Side-chain swaps in a minibinder against a SprT-like domain

The target is a SprT-like domain-containing protein from Candidatus Aminicenantes bacterium.

Target sequence: MNQKQLERKVRYWQKKLKLDHWDISCALVGDKAIEGWGFSSVQTDYLNSHMKIKDPRFYEIPEHEKEEEFERAVIHELLHCHTAALRPRKAKGIVSDEEKCVVLLERAFYDLHKEIYE

Starting binder: QFAASNSPEARERMRDLARASIDLAKHQPRAREKAASLLEALVEEFGFDPVLIARELRRNLPPEQREDIYRHFPRLRPFADAR

Predicted starting complex, target first:
Amino acid sequence: MNQKQLERKVRYWQKKLKLDHWDISCALVGDKAIEGWGFSSVQTDYLNSHMKIKDPRFYEIPEHEKEEEFERAVIHELLHCHTAALRPRKAKGIVSDEEKCVVLLERAFYDLHKEIYE
Amino acid sequence: QFAASNSPEARERMRDLARASIDLAKHQPRAREKAASLLEALVEEFGFDPVLIARELRRNLPPEQREDIYRHFPRLRPFADAR
């Protein structure tokens, strides 16, 4: 995996997720740069985001799962551009966090795309 | 449960997510059930406005393809002709 491959994946999903008008930058990073497999700094007022995606070689999972989890991490961080602006009104008796919603959306978009093209 | 705000910006995000879901499935009949499930989650889990979802369906799918969505997300059907 290299920076150019990351950029192609990010541009692909940026378009699929209707974020074409956003200024999105990304960096493929090493194991110590972030704790998880992805991070993003989203500025909804300026329609920009900077994403850091951990190189899949450092994912502590079986090799055959790394490509899927890398693609899911890209989708996950892009979805924060949407959910940051969606911040909830108070939901009575329910506590949801943005990360759980992003994980659900990430899975749904990945699975739908896989159904179509794989 | 994450309930989306009703601000103009939030509604724009709702339209974009709904359109992304629809565009992925619009040329693939076998994907419409999964797209309907995704749209159902947007409404039921994230509090998206069902009127907005139905409007995006009308804008982006012909009637027979919309019918596939309503078949798999029947609770959306009352909004099919809403403004």
């Amino acid at each position: 995996m290299n920076q150019k491959q990351l950029e192609r994946k990010v541009r692909y999903w940026q378009k699929k997720l209707k974020l074409d008008h956003w200024d999105i930058s990304c960096a493929l990073v090493g194991d110590k740069a972030i704790e998880g497999w992805g991070f993003s700094s989203v500025q909804t007022d300026y329609l920009n985001s900077h994403m850091k995606i951990k190189d899949p070689r450092f994912y502590e999972i079986p090799e055959h799962e790394k490509e899927e989890e890398f693609e899911r991490a890209v989708i996950h961080e892009l979805l924060h551009c949407h959910t940051a602006a969606l911040r909830p009104r108070k939901a009575k008796g329910i506590v949801s966090d943005e990360e759980k919603c992003v994980v659900l959306l990430e899975r749904a978009f990945y699975d739908l795309h896989k159904e179509i093209y794989e | 449960q994450f309930a989306a705000s009703n601000s103009p910006e939030a509604r724009e995000r709702m339209r974009d997510l709904a359109r992304a879901s629809i565009d992925l499935a619009k040329h693939q009949p076998r994907a419409r059930e999964k797209a309907a499930s995704l749209l159902e989650a947007l409404v039921e889990e994230f509090g998206f406005d069902p009127v907005l979802i139905a409007r995006e369906l009308r804008r982006n799918l012909p009637p027979e393809q919309r019918e596939d969505i309503y078949r798999h997300f029947p609770r959306l059907r009352p909004f099919a002709d809403a403004r």

All structures and outcomes here are computed predictions, and none comes from an assay.

1. The binder swaps L17→Y/F48→S are predicted to weaken binding greatly. Binder L17 originally lies against target H82 and F109, and binder F48 against target L86. The mutant cannot be placed reliably on the target. Tyrosine may crowd the first site while serine gives up nonpolar surface at the second.

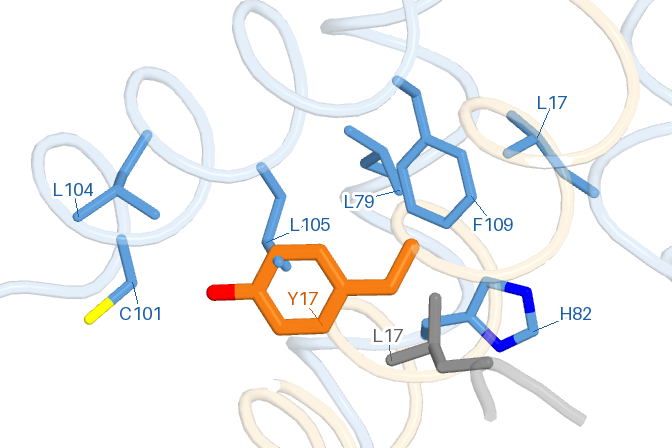
L17→Y overlaid on the earlier pose near target H82 and F109, with the old side chain gray, the new one orange and target residues blue. Dashes in these pictures mark polar contacts in a single prediction; the text follows the consensus of the predictions, so the two can differ.

2. With A10→V/L24→W, predicted affinity is far lower. In the starting binder, A10 touches target L86, and L24 meets target K16, F109, L112 and I116. Both replacements stay nonpolar but add bulk, so crowding is plausible, although no dependable complex emerges to show it.

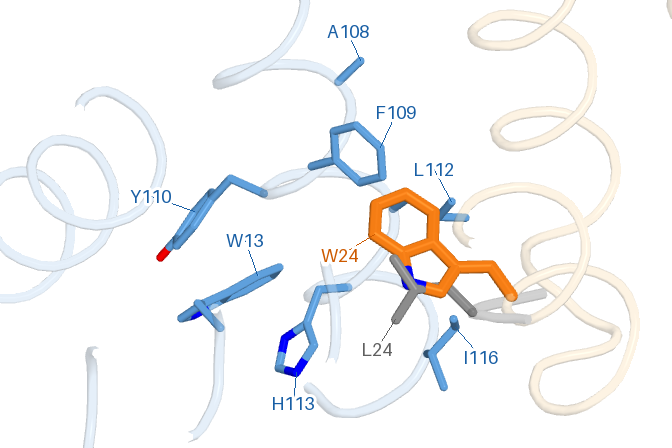
L24→W overlaid on the earlier pose near target W13, F109, L112 and I116.

3. S21→N/K34→Y is expected to reduce affinity sharply, and the binding mode becomes uncertain. Binder S21 only grazes target F109 and L112, a greasy setting that probably suits a larger polar group poorly. Binder K34 rests on target L112 and E115, and tyrosine removes a positive charge beside that glutamate.

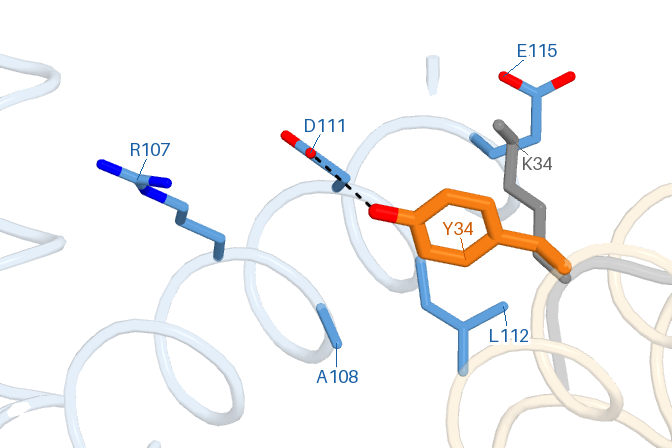
K34→Y near target D111, L112 and E115.

4. A10→P/F48→R is predicted to bind much more weakly, with no trustworthy placement on the target. Both original side chains touch target L86. Proline can disrupt the binder's first helix, and arginine brings charge to a hydrophobic contact, so either could be responsible.

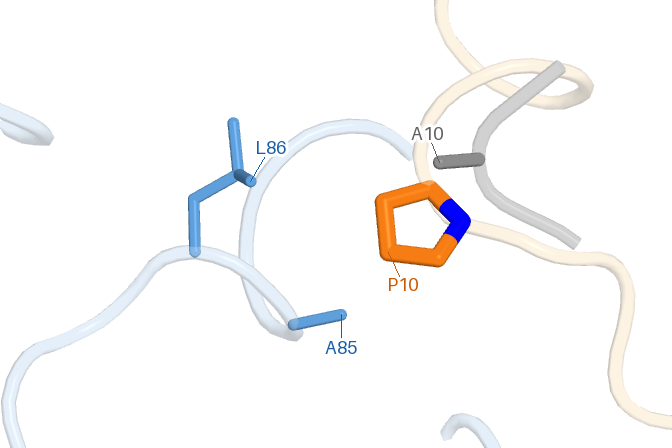
A10→P beside target A85 and L86.

5. R13→H/S21→A is predicted to strengthen binding greatly and becomes the running best. Histidine keeps the arginine's contacts with target H82, A85 and L86, reaches target W22 and hydrogen-bonds to H82. Alanine settles against target F109, which serine hardly reached, and binder A35 now meets target L112. A compact polar ring and a small nonpolar group seem to suit these sites, but their contributions cannot be separated.

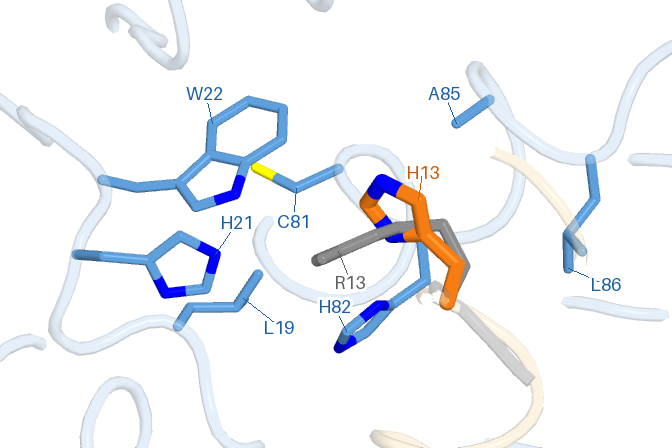
R13→H among target W22, H82, A85 and L86.

6. For Q1→L/A10→L/A21→V/L38→F, predicted affinity is lower than for the running best. Binder L1 gains target L86 and C101, F38 adds target L105, and positions 10 and 21 keep their partners. However, binder F2 loses target R87 and E98, and binder A4 loses target L86. The extra bulk may displace the binder's N-terminal loop, so new hydrophobic contacts need not be a net gain.

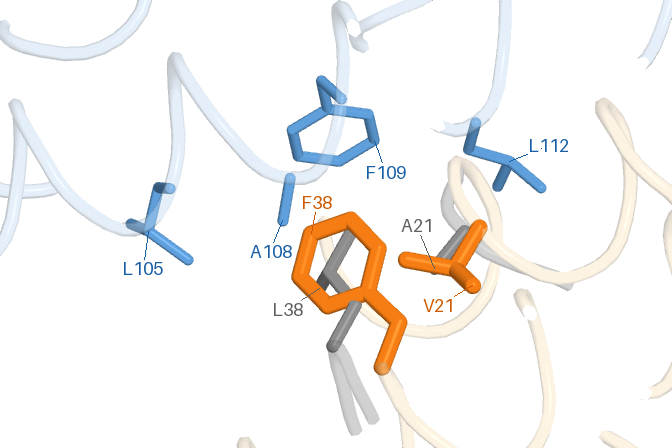
L38→F and A21→V near target L105, A108, F109 and L112.

7. F2→R/H13→L is predicted to weaken binding severely, leaving no credible bound arrangement. In the running best, binder F2 lies among target L86, R87, I94, E98 and C101, where arginine would probably be a poor substitute for a flat, hydrophobic ring. Leucine at binder position 13 cannot make histidine's hydrogen bond to target H82.

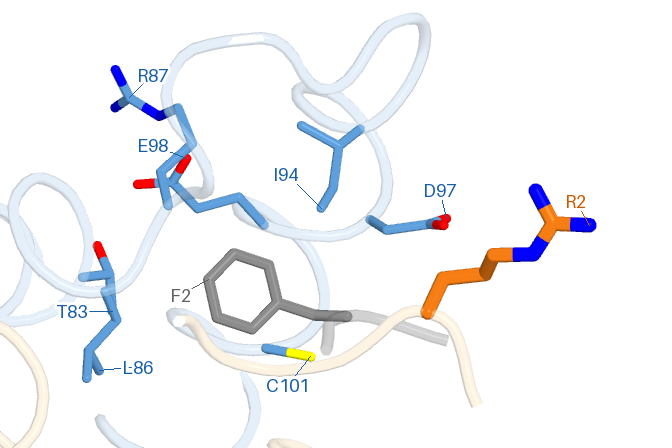
F2→R overlaid on the earlier pose near target L86, R87, E98 and C101.

8. A10→G/L24→F is expected to enhance affinity and is carried forward as the running best. Phenylalanine keeps leucine's contacts with target K16, F109, L112 and I116 and extends to target W13 and H113. Glycine largely withdraws from target L86, while binder S5 now nestles against it. The ring probably fills its hydrophobic site better, and glycine may make room near L86. Alongside mutant 2, this suggests that the exact size matters at one or both positions.

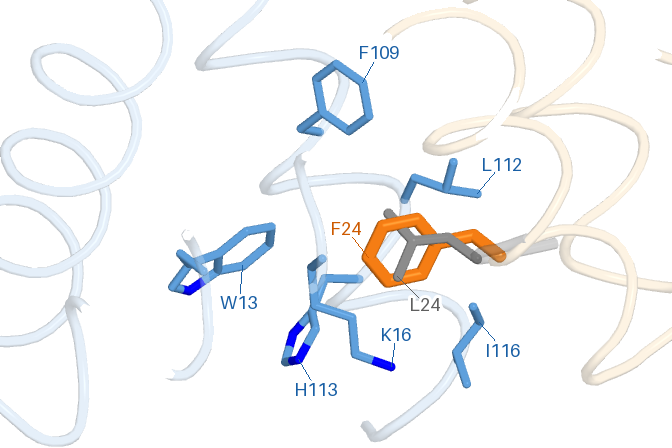
L24→F among target W13, K16, F109, L112, H113 and I116.

9. Q28→E/F48→Y is predicted to bind more weakly. Binder position 28 still touches target I116, but tyrosine loses phenylalanine's contact with target L86. Binder S5 also loses its packing and backbone hydrogen bond with L86, and binder H13 leaves target W22. The added hydroxyl may unsettle this cluster, though the new negative charge near target E115 could also contribute.

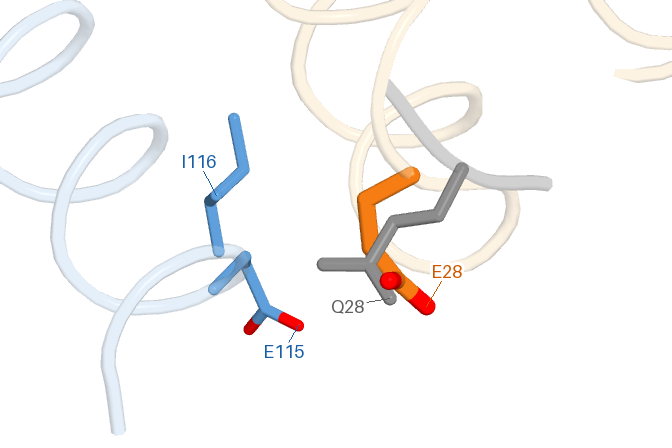
Q28→E near target E115 and I116.

10. With L17→E/F24→L/H27→L/K34→F, predicted affinity falls steeply, and no convincing complex forms in the model. Glutamate replaces a leucine lying on target H82 and F109, and burying that charge is a likely cost. The mutant also removes the ring that reaches target W13 and H113 and the lysine beside target E115. Binder H27 has no consistent contact to lose.

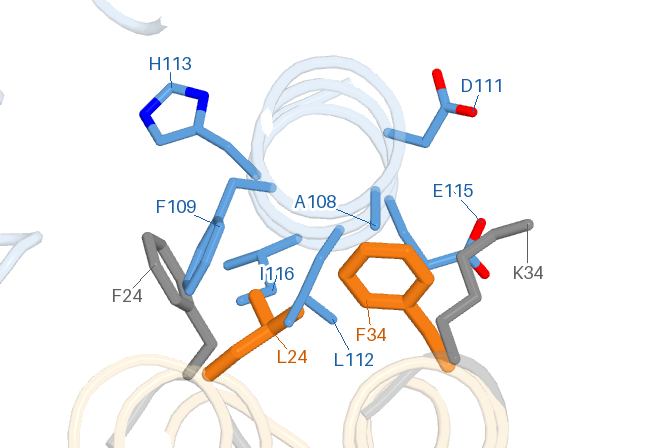
F24→L and K34→F overlaid on the earlier pose near target F109, L112, E115 and I116.

11. A3→R/H13→R/M14→Q/Q28→S leaves predicted affinity about the same, and the running best stands. Binder R13 retains target A85 and L86 but loses W22 and H82, including the hydrogen bond. Position 14 loosens from target L86, position 28 leaves target I116, and position 3 remains peripheral. The contacts do not explain why these losses are tolerated. Histidine is evidently dispensable here, which hints that A21 matters in mutant 5.

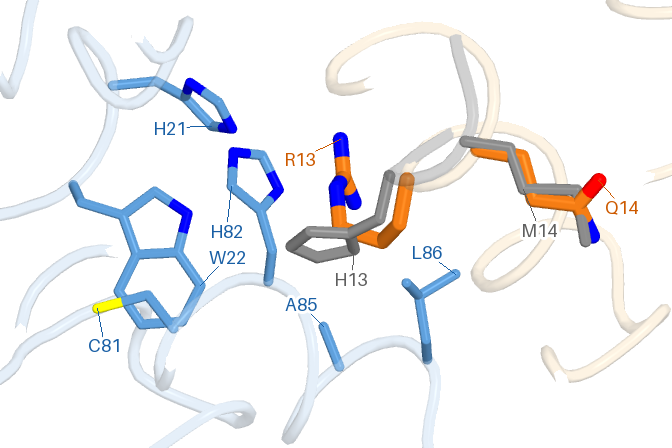
H13→R and M14→Q near target W22, H82, A85 and L86.

12. Q1→S/A3→R/D16→E/E45→Q is predicted to strengthen binding, and all these swaps enter the running best. Binder E16 keeps aspartate's contact with target K18, adds target H82 and hydrogen-bonds to target H21, plausibly thanks to its longer reach. Binder S1 gains a hydrogen bond, through backbone, with target D97. Binder R3 and Q45 only brush the target. The new polar links are a reasonable explanation, though no swap is tested alone.

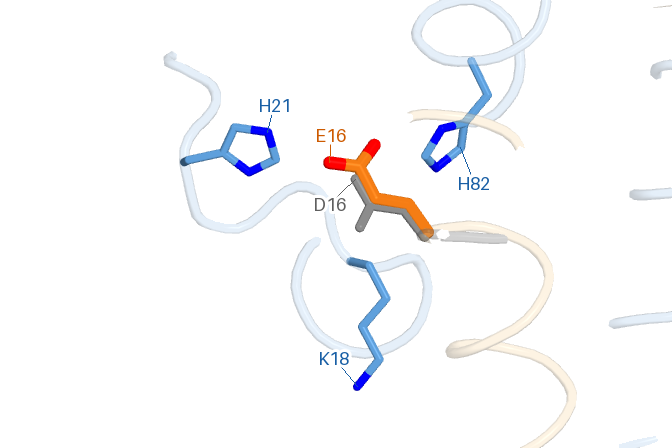
D16→E beside target K18, H21 and H82.

13. A4→K/E9→F/R30→S/A35→W is expected to reduce affinity greatly. Some changes look helpful: binder F9 removes a negative charge near target D45 and reaches target T44, while S30 hydrogen-bonds to target E115. Yet K4 loses target L86, and W35 finds no lasting partner. Binder S5 also loses its backbone hydrogen bond to L86, and binder F2 loses target T83 and D97. Disturbing the N-terminal loop probably outweighs the gains.

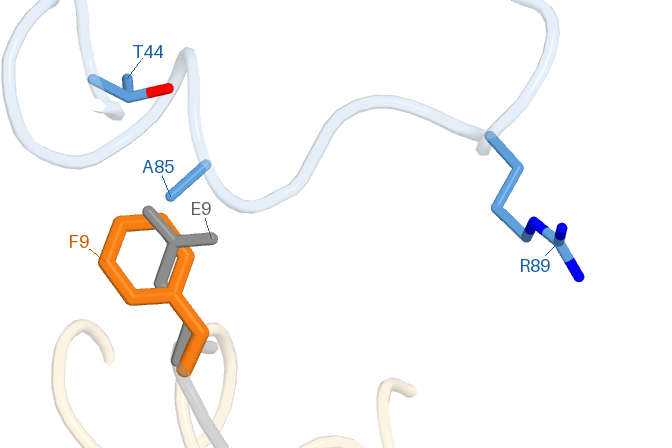
E9→F near target T44, A85 and R89.

14. Predicted affinity is essentially unchanged by Q28→N/D81→G, so neither swap is kept. Binder position 28 skims target I116 with either amide, and asparagine also brushes target E115. Binder position 81 makes no regular contact before or after, consistent with a small role.

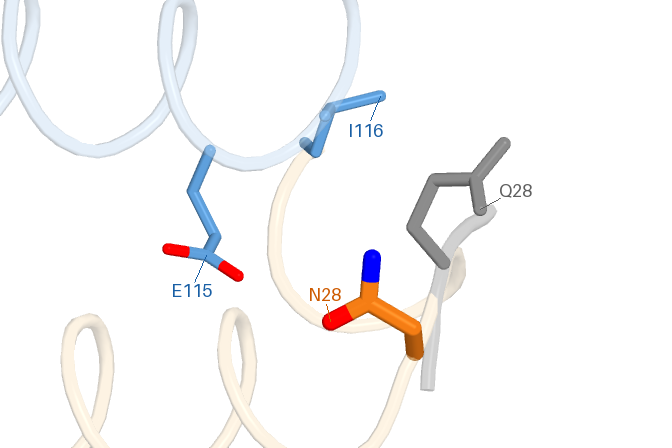
Q28→N near target E115 and I116.

15. E12→Q/L52→I is predicted to bind about as tightly as the running best, which stays in place. Neither binder position holds a contact with the target, before or after. Both swaps roughly preserve size, so the fold probably accommodates them.

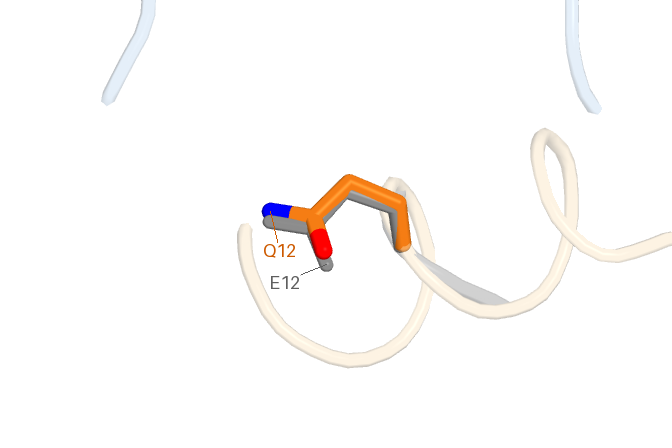
E12→Q, with no target residue close enough to be drawn.

16. L38→A/F46→W is predicted to weaken binding substantially. Leucine covers target A108 and F109, whereas alanine scarcely reaches the surface. Tryptophan keeps target C101 but trades L104 for T83, E98, V102 and L105, while binder F2 loses target T83, D97 and C101. The larger ring seems to compete for F2's site, and alanine may leave a gap.

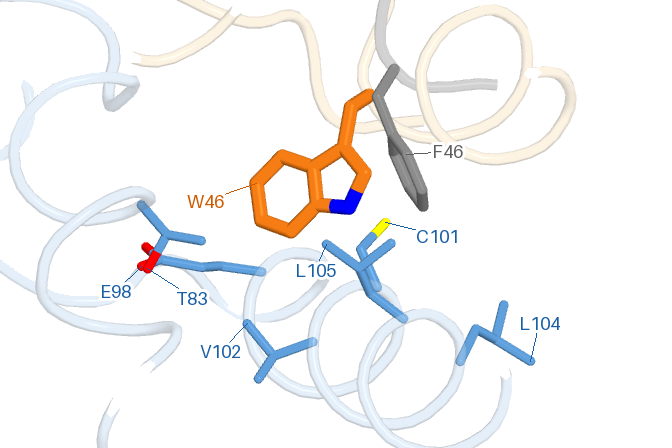
F46→W among target T83, E98, C101, V102 and L105.

The best design overall is mutant 12, predicted to bind far more tightly than the start. It carries Q1→S/A3→R/A10→G/R13→H/D16→E/S21→A/L24→F/E45→Q.

Final binder: SFRASNSPEGREHMRELARAAIDFAKHQPRAREKAASLLEALVEQFGFDPVLIARELRRNLPPEQREDIYRHFPRLRPFADAR

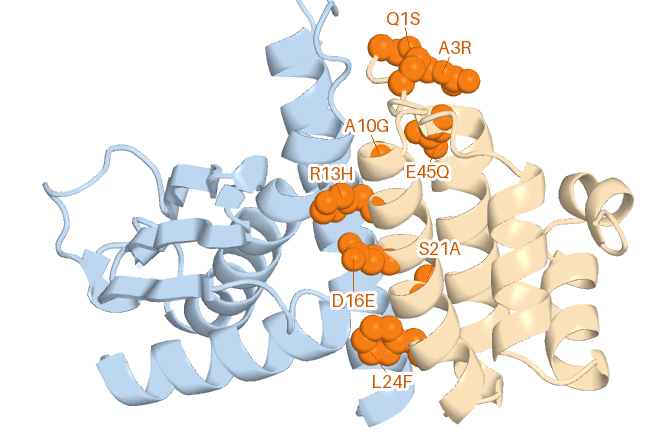
The final complex, with the target pale blue, the binder pale orange and side chains that differ from the start as orange spheres.

The predictions favor closely fitted nonpolar side chains across the middle of the interface. On the binder, that means leucine at 17 and alanine at 21 against target F109, phenylalanine at 24 between target W13 and I116, and L38, L42 and F46 along the target helix from C101 to F109. Around target L86, they favor binder F2, A4 and F48, the backbone hydrogen bond from S5, and a tiny residue at 10.

Polar groups suit the margins: binder E16 by target H21, D23 in a salt bridge with target K18, and K34 by target E115. Binder H13 fits beside target H82, although arginine can be tolerated.

The predictions argue against added charge or polarity at binder positions 2, 17 and 48, tryptophan at 24 or 46, and extra bulk that dislodges the N-terminal loop. Because every mutant combines swaps, these preferences for individual positions remain inferences.